The target is General stress protein 14, from Bacillales.

Target sequence: MKTLVIVTHPNMDLSRVNKAWVDELQKQGDITVHELFKAYPDENIDVSREQQLVEAHDRIIFQFPLFWYSTPALLKRWFDSVLQYGWAFGPEGTKTAGKEIGVAVSTYGSEASYQPSGSNRFTLQEILRPIEATAHFISASYLPHFSLSDVSNLTDERLVQSRKDYIRYIKNEKQIVNA

Starting antibody Fv, with heavy (H:) and light (L:) chains each numbered sequentially: VH: QVQLVQSGAEVKKPGASVKVSCKASGYTSTDYYISWVRQAPGQGLEWMGVINQDDNTKYAQKLQGRVTMTTDTSTSTAYMELRSLRSDDTAVYYCARVRSGAIDVWGQGTTVTVSS VL: DIQMTQSPSSLSASVGDRVTITCRASEDINKYLSWYQQKPGKAPKLLIYAADNLETGVPSRFSGSGSGTDFTLTISSLQPEDFATYYCQQGLRLVTFGQGTKLEIK

Backbone model:
């Protein structure tokens, strides 16, 4: 199982969670870490390069902080530019078929706030539906998401545990796809 | 000018398998996408699936589990195998090139008859 | 799955007539629609791709229009060689064909 983690954070050096997750991933020999803002500081995505990276891997994890109930803008630009007709979808669109897609998201909001009765009104699963829909559209499967909430009140112990849990998430080959 | 030449007609009994070949010539593209389409007597066209030169496949849901498509790049030949044949699999089977989401070059067709 | 419904299923017309065949998709397919002509005993031939683009070598009397769910193939002045069966095909998600429209001489 070859795993690609596409990381989108505009200020990685200032990110406690996303930086720690990346540091942990880089200790693994079989995980490719691709930082979009580092690769594309002018935000001009090289579509051919990105497509080649995706083709070389079986599992793609999108790692990002939740920005306004969505991804950072550069990741949305990546989806719009890279997932092309004749590559990801359409009759020739076979290149993402059978791949697994997952999300690793960090949030300022607490877990309780991402509930119908919470201040954010919706669960993280509901907020991430556009990515789930994208996965199915391009003939991939969608993994349960990975998250760490309430990052402004994060203890060192929670962060250490999250680093360990993230590796288990990335390396779990039996992700259950519910019908 | 791409040409697709298919293997000859087949007569099979129910429960058997059939494997149809499709040899491409005149092909100069680096991408090689072959679709298989069948047509029962007096009926419309039914898409079966698509394969490329790296054996990346998509199959019609109705046929998932009964159909296997492969390629042999050394001979520029695509293959379609349909297993557990039934009488309603009697049809003309076409291989065809997919280009820009359309099917622009078709083989001559291979008649497969499934009868007792 | 995206279903493609053609109308009419058969049509009788005379040489010189203007003919319109429609195709409706069960969901929005943008412009990812193609039209094919098939004569008895022969493989289909591509006429129109991407809803309104005429394939090389196809006479200009053929035209396509539409987007989303409703599409039309028009033959402006029928010729004797145009009597055939016509199919539409969506290419947004996998591939599906319409059931066909048989165009017969009146």

Every structure described here, and every gain, loss or tie, is a computational estimate rather than a measurement.

We begin with two changes together, L:Y32E and L:L92Y. In CDR-L1, L:Tyr32 rests against the target's Tyr85. In CDR-L3, L:Leu92 lies against the target's Phe89 and Phe137 and makes a backbone hydrogen bond with Gly90. Set against the starting design, our running best, the predicted outcome is a large loss.

No reliable bound arrangement emerges. A charge beside an aromatic ring may be unwelcome, or tyrosine may be too bulky for leucine's place, but we cannot separate the two.

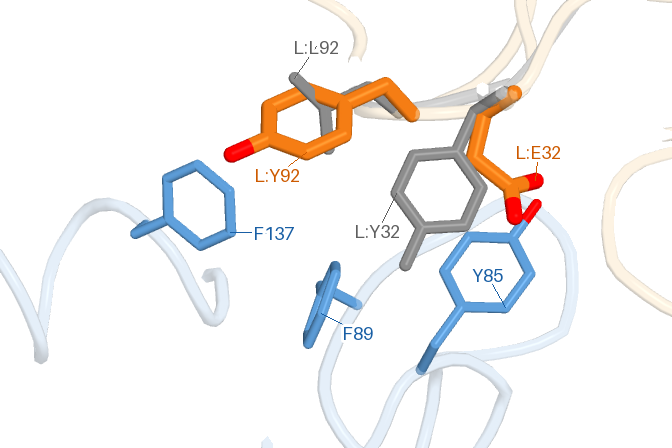
L:L92Y and L:Y32E are overlaid on the earlier pose near the target's Tyr85, Phe89 and Phe137, with old side chains gray, new ones orange and target residues blue. Throughout, dashed lines are the polar contacts of just the one model drawn; a bond that most other predictions lack is treated as absent in the text.

Round two pairs H:V50N with H:G101K. H:Val50, in CDR-H2, only grazes the target's Pro91 and Thr94, while H:Gly101, in CDR-H3, hydrogen-bonds through its backbone to the target's Glu92. This variant has far lower predicted affinity than the running best.

Its placement is uncertain too. Lysine might seem a natural partner for glutamate, but a backbone bond requires a close approach, which a long side chain could obstruct. H:V50N may also contribute.

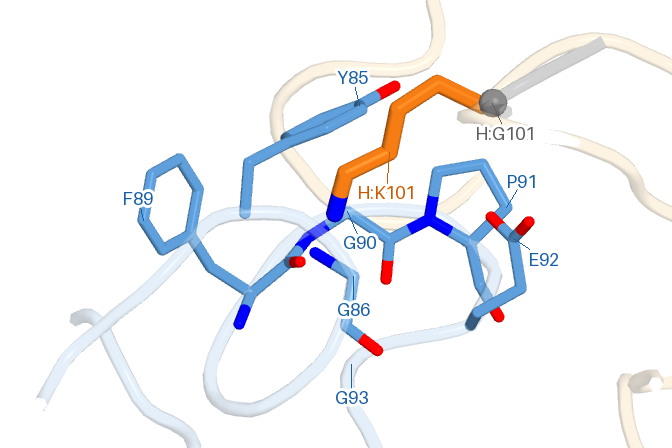
H:G101K is overlaid on the earlier pose beside the target's Tyr85, Gly86 and Phe89 through Gly93.

Next come H:G101S and L:L94E. The glycine supplies that backbone bond to Glu92, and L:Leu94, in CDR-L3, just brushes the target's Pro91. Carrying both, the binder is predicted to bind far worse than the running best.

We get no trustworthy complex to inspect. Even serine may be too much in place of the glycine, or the new glutamate may be poorly accommodated.

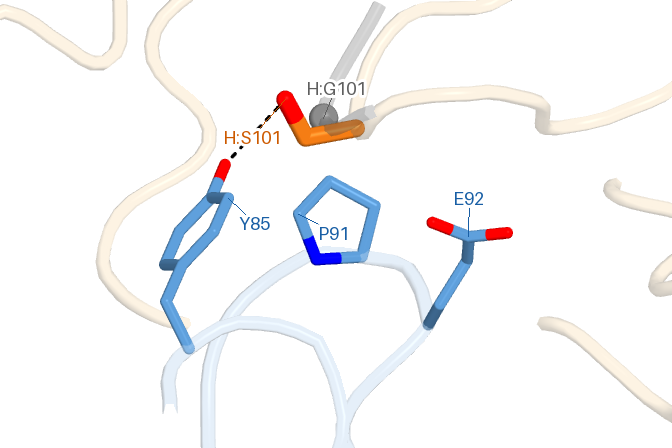
H:G101S is shown with the target's Tyr85, Pro91 and Glu92.

Round four makes a single change, L:L94F, at the leucine that brushes Pro91. The computed outcome, relative to the running best, is a gain, and we carry L:Phe94 forward.

The phenylalanine makes only a glancing contact, now with the target's Ser139. A larger hydrophobic side chain might fill space or steady the loop, but the contacts do not explain the improvement.

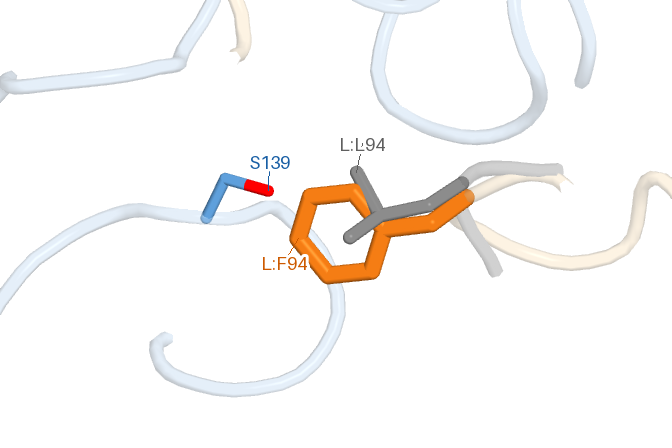
L:L94F is shown with the target's Ser139.

Now we take H:G101S by itself, again replacing the glycine whose backbone binds Glu92. Predicted affinity is far lower than for the running best.

The complex cannot be placed reliably, and this time one change is responsible. Glycine has no side chain and can adopt backbone angles that other residues find costly. Tight space or an unusual loop shape could therefore explain why even serine is too much.

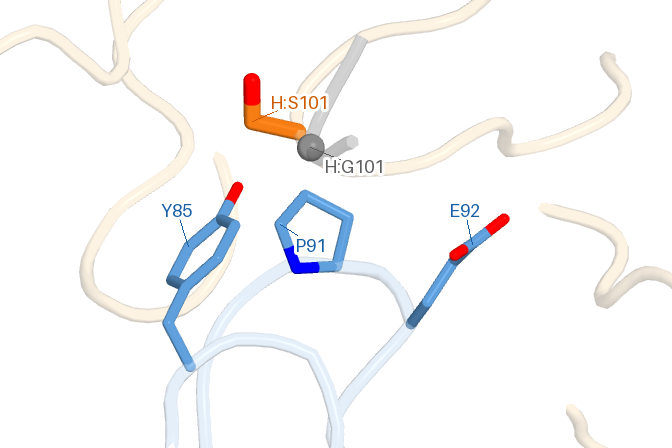
H:G101S is shown beside the target's Tyr85, Pro91 and Glu92.

Round six combines H:G101N, at that same glycine, with L:R93K. In the running best, L:Arg93 of CDR-L3 lies against the target's Phe137 and hydrogen-bonds to the backbone of His136 and Phe137, both in a helix. With this pair, the binder is expected to bind far worse than the running best.

No dependable pose results. Lysine keeps the charge but lacks arginine's flat, multi-donor guanidinium group. Still, losing the glycine could account for the whole effect.

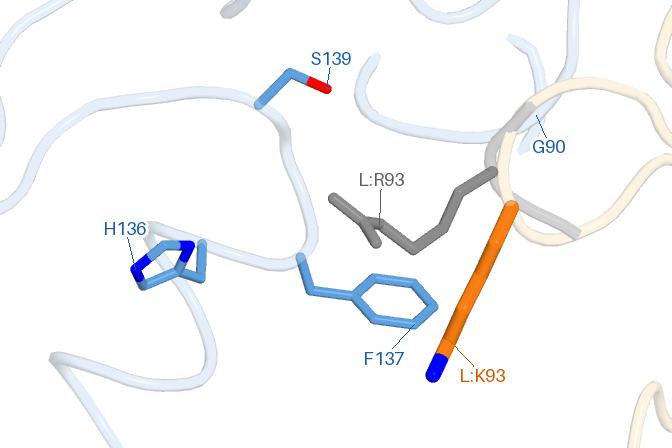
L:R93K is overlaid on the earlier pose near the target's Gly90, His136, Phe137 and Ser139.

We move to CDR-H2 for H:N52D and H:N56Q. Each asparagine makes only light contact with the target's helical Thr94 and Lys95. Compared with the running best, the predicted outcome is a gain, and both changes stay.

H:Asp52 now hydrogen-bonds to Thr94 and forms a salt bridge with Lys95. H:Gln56 merely skims Thr94, and elsewhere L:Tyr32 gives up a contact with the target's Phe89. Aspartate keeps asparagine's size while adding a charge that complements the lysine. That makes it the likelier contributor, although neither change is tested alone.

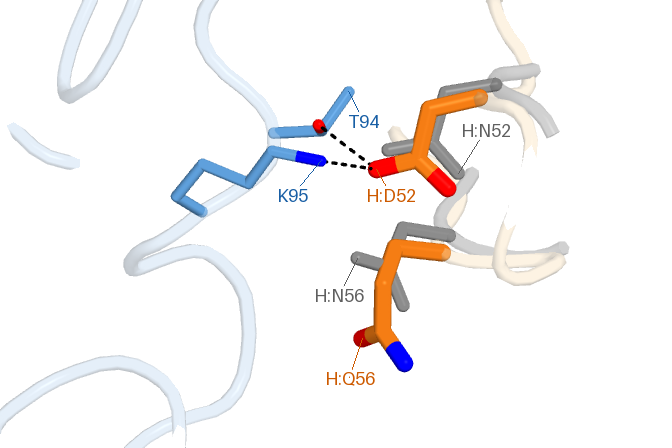
H:N52D and H:N56Q are shown with the target's Thr94 and Lys95.

Round eight tries L:V95I in CDR-L3, where the valine sits against the target's Pro91. This variant's predicted affinity is similar to that of the running best, so we keep valine.

Isoleucine makes the same contact. Both side chains are branched and hydrophobic, which suits a proline ring, and the extra carbon apparently finds little more to do.

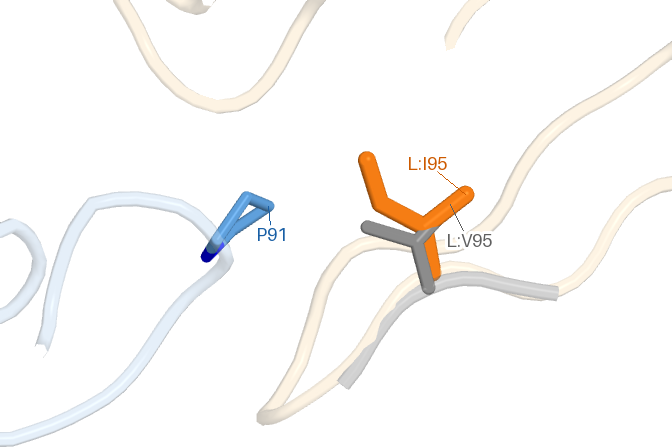
L:V95I is shown with the target's Pro91.

Back in CDR-H3, H:V98S replaces a valine that leans on the target's Pro91 and Glu92. Carrying it, the binder is predicted to bind about as well as the running best, which stays in place.

Serine keeps the Glu92 contact but loses Pro91. A backbone hydrogen bond to Glu92 shifts from H:Ser100 to H:Arg99, and H:Lys58 gains contact with the target's Thr94. These small trades seem to cancel.

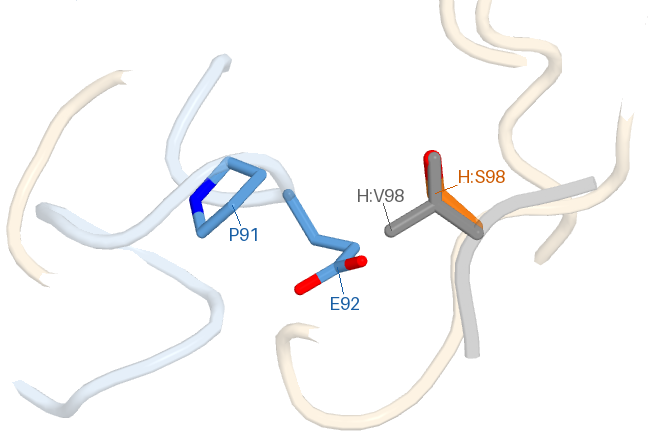
H:V98S is shown with the target's Pro91 and Glu92.

Round ten is H:Y33G, in CDR-H1, where the tyrosine lies across the target's Glu92 and Thr94. The modelled outcome against the running best is a large loss.

Glycine makes no lasting contact with the target, and H:Val98 also loses its hold on Pro91. A new salt bridge between H:Asp54 and the target's Lys95 does not compensate. The ring probably provides a broad surface for this stretch of the target to rest on.

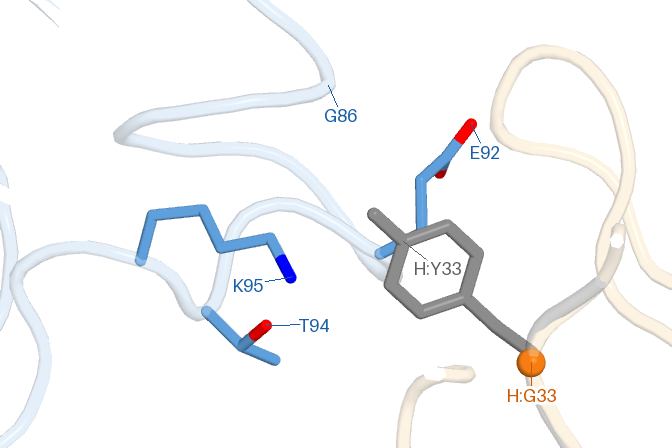
H:Y33G is shown with the target's Gly86, Glu92, Thr94 and Lys95.

Now H:V98S comes together with H:I103L. The valine contacts Pro91 and Glu92, while H:Ile103, also in CDR-H3, has no persistent contact with the target. This variant has higher predicted affinity than the running best, and we carry both changes forward.

H:Ser98 both touches Glu92 and hydrogen-bonds to it. The backbone bond again moves from H:Ser100 to H:Arg99, and H:Lys58 settles against the target's Gly93. H:Leu103 stays out of contact. Since serine alone was neutral, the leucine appears to matter, perhaps by adjusting the loop so the hydroxyl can reach Glu92. We cannot tell whether it would help without the serine.

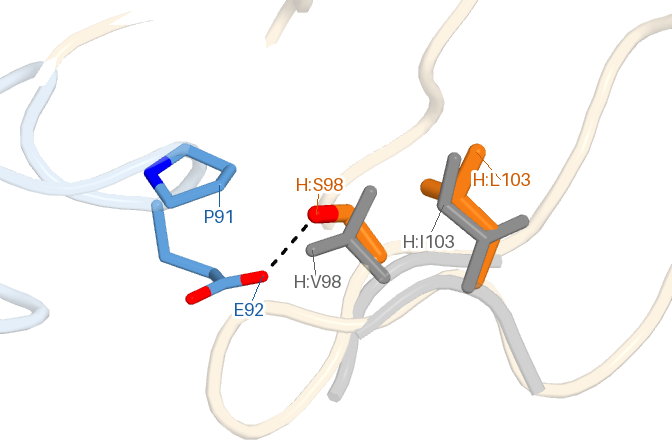
H:V98S and H:I103L are shown with the target's Pro91 and Glu92.

In round twelve, H:S98N replaces the serine that touches and hydrogen-bonds to Glu92. With asparagine, the binder is expected to bind worse than the running best.

Both local interactions survive, but L:Arg93 loses its hydrogen bonds to the backbone of the target's His136 and Phe137. Asparagine reaches farther than serine or valine, so it may nudge the whole binder, with the cost appearing on the other chain.

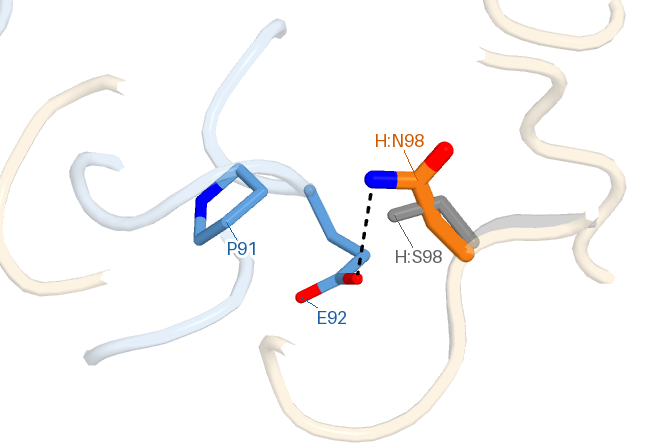
H:S98N is shown with the target's Pro91 and Glu92.

Next we pair H:T57W with H:G101F. H:Thr57, in CDR-H2, is just within reach of the target's Ala97, and the glycine holds its backbone bond to Glu92. Relative to the running best, the predicted outcome is a large loss.

No convincing complex forms in the model. A phenyl ring is unlikely to fit where serine is not tolerated, so we learn little about the tryptophan.

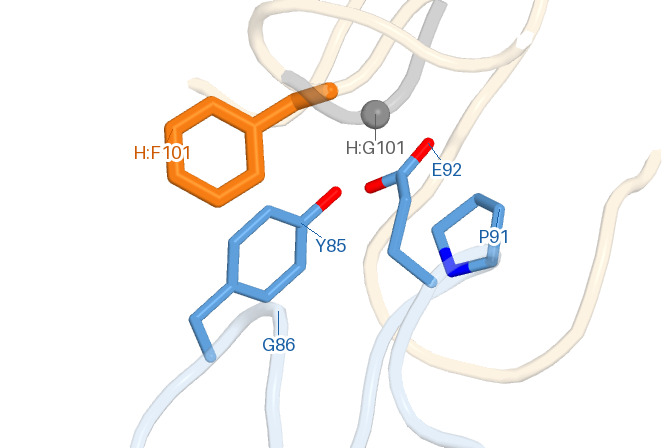
H:G101F is overlaid on the earlier pose near the target's Tyr85, Gly86, Pro91 and Glu92.

Round fourteen tests H:G101D alone, at the glycine bonded to Glu92. Its computed affinity is far lower than that of the running best.

The binding pose is again unresolved. Repulsion from Glu92 may add to the trouble, but neutral serine is also poorly tolerated, so the simplest inference is that any side chain disturbs this spot.

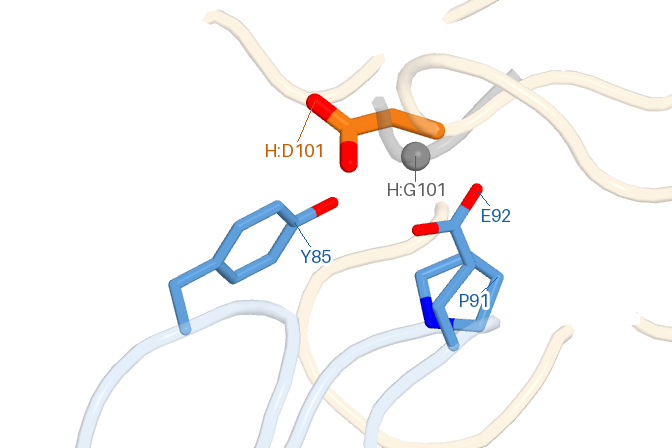
H:G101D is shown with the target's Tyr85, Pro91 and Glu92.

Then come H:G101S and L:R93K together, replacing the glycine that binds Glu92 and the arginine that engages His136 and Phe137. Carrying them, the binder is predicted to bind far worse than the running best.

We have no reliable structure to read. The changes adopted since round five do not rescue this serine-bearing variant, and the effect of lysine by itself remains unknown.

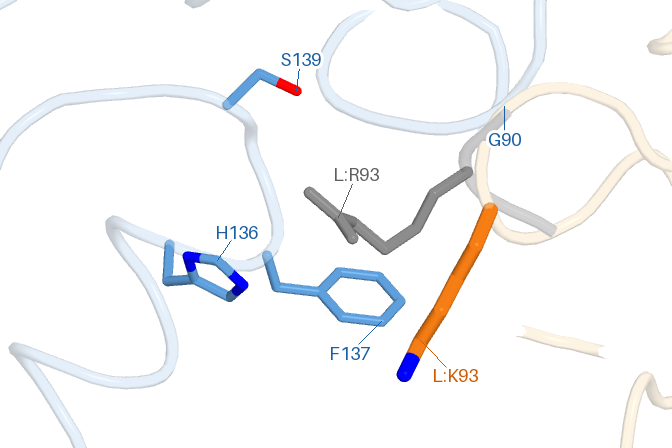
L:R93K is overlaid on the earlier pose beside the target's Gly90, His136, Phe137 and Ser139.

Round sixteen combines H:S100L and L:L92A. H:Ser100, in CDR-H3, lightly touches the target's Tyr85 and Glu92. L:Leu92 rests on Phe137 and shares a backbone hydrogen bond with Gly90. The predicted outcome against the running best is a large loss.

H:Leu100 only grazes Glu92, and L:Ala92 is left with faint contacts to Tyr85, Phe89, Gly90 and Phe137. L:Arg93 loses both hydrogen bonds to the target's backbone, and H:Lys58 its packing against Gly93. The leucine at L:92 plausibly seats CDR-L3 against the aromatic patch, though H:S100L may share the blame.

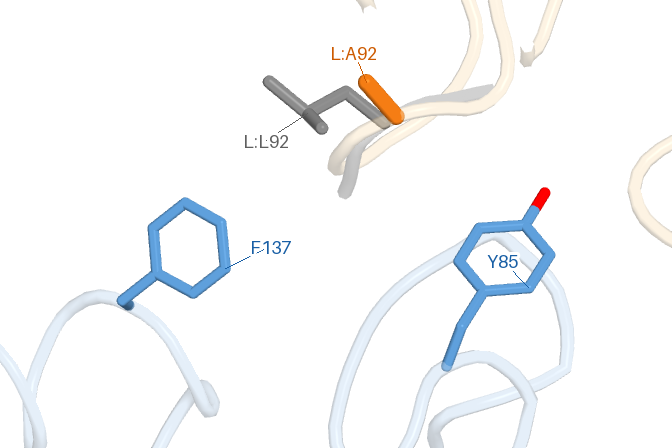
L:L92A is shown with the target's Tyr85 and Phe137.

With H:Y33F, we remove the hydroxyl from the tyrosine that now rests on Glu92. This variant's predicted affinity is similar to that of the running best, so tyrosine stays.

Phenylalanine lies against Glu92 and Thr94, and the salt bridge from H:Asp54 to Lys95 appears again. Taken with the glycine result, this suggests that the ring matters and the hydroxyl is dispensable.

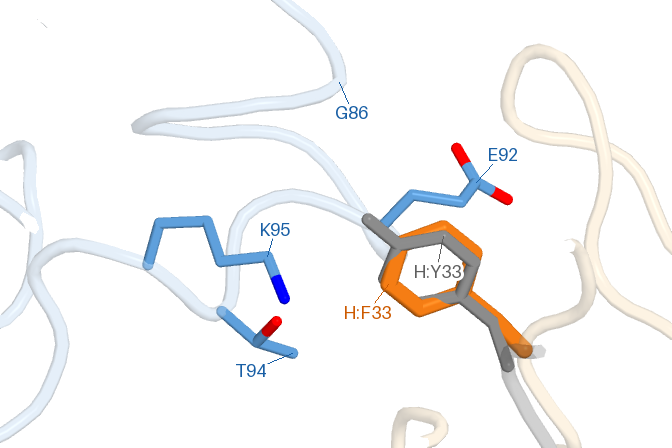
H:Y33F is shown with the target's Gly86, Glu92, Thr94 and Lys95.

The best design overall is the one from round eleven, carrying L:L94F, H:N52D, H:N56Q, H:V98S and H:I103L. It is predicted to bind far better than the starting antibody, with a confidently modelled interface.

Its sequences are: VH: QVQLVQSGAEVKKPGASVKVSCKASGYTSTDYYISWVRQAPGQGLEWMGVIDQDDQTKYAQKLQGRVTMTTDTSTSTAYMELRSLRSDDTAVYYCARSRSGALDVWGQGTTVTVSS VL: DIQMTQSPSSLSASVGDRVTITCRASEDINKYLSWYQQKPGKAPKLLIYAADNLETGVPSRFSGSGSGTDFTLTISSLQPEDFATYYCQQGLRFVTFGQGTKLEIK

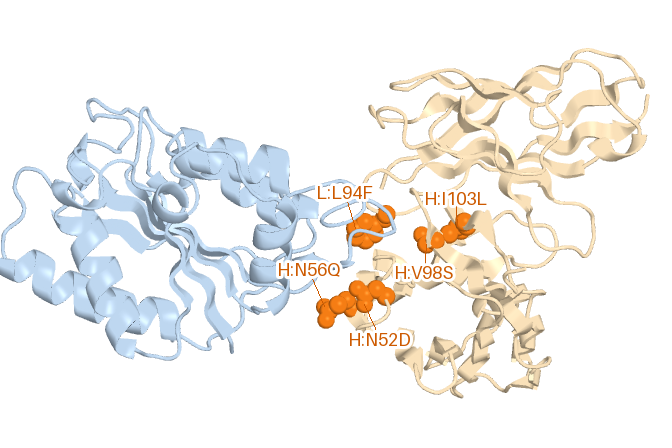
The whole final complex is shown, with the target pale blue, the binder pale orange and side chains that differ from the start as orange spheres.

So what does this target want? The predictions favor a close fit around its Glu92, with backbone hydrogen bonds from H:Arg99 and H:Gly101, an aromatic ring at H:33, and a compact residue at H:98, best as serine accompanied by H:Leu103. Beside the target's Thr94 and Lys95, they favor aspartate at H:52, introduced together with H:Gln56, while H:Lys58 bonds to the backbone of Gly90 and Gly93.

On the light chain, the favored design holds the target's Tyr85 with L:Tyr32 and the backbone of L:Gly91, and engages Phe137 with L:Leu92 and L:Arg93. Those side chains are changed only in pairs, so their individual importance is less certain. Valine or isoleucine at L:95 suits Pro91, and phenylalanine is preferred to leucine at L:94, for reasons that remain unclear.

The predictions argue against lengthening H:98 to asparagine, against stripping the ring from H:33 and, most consistently, against giving H:Gly101 a side chain.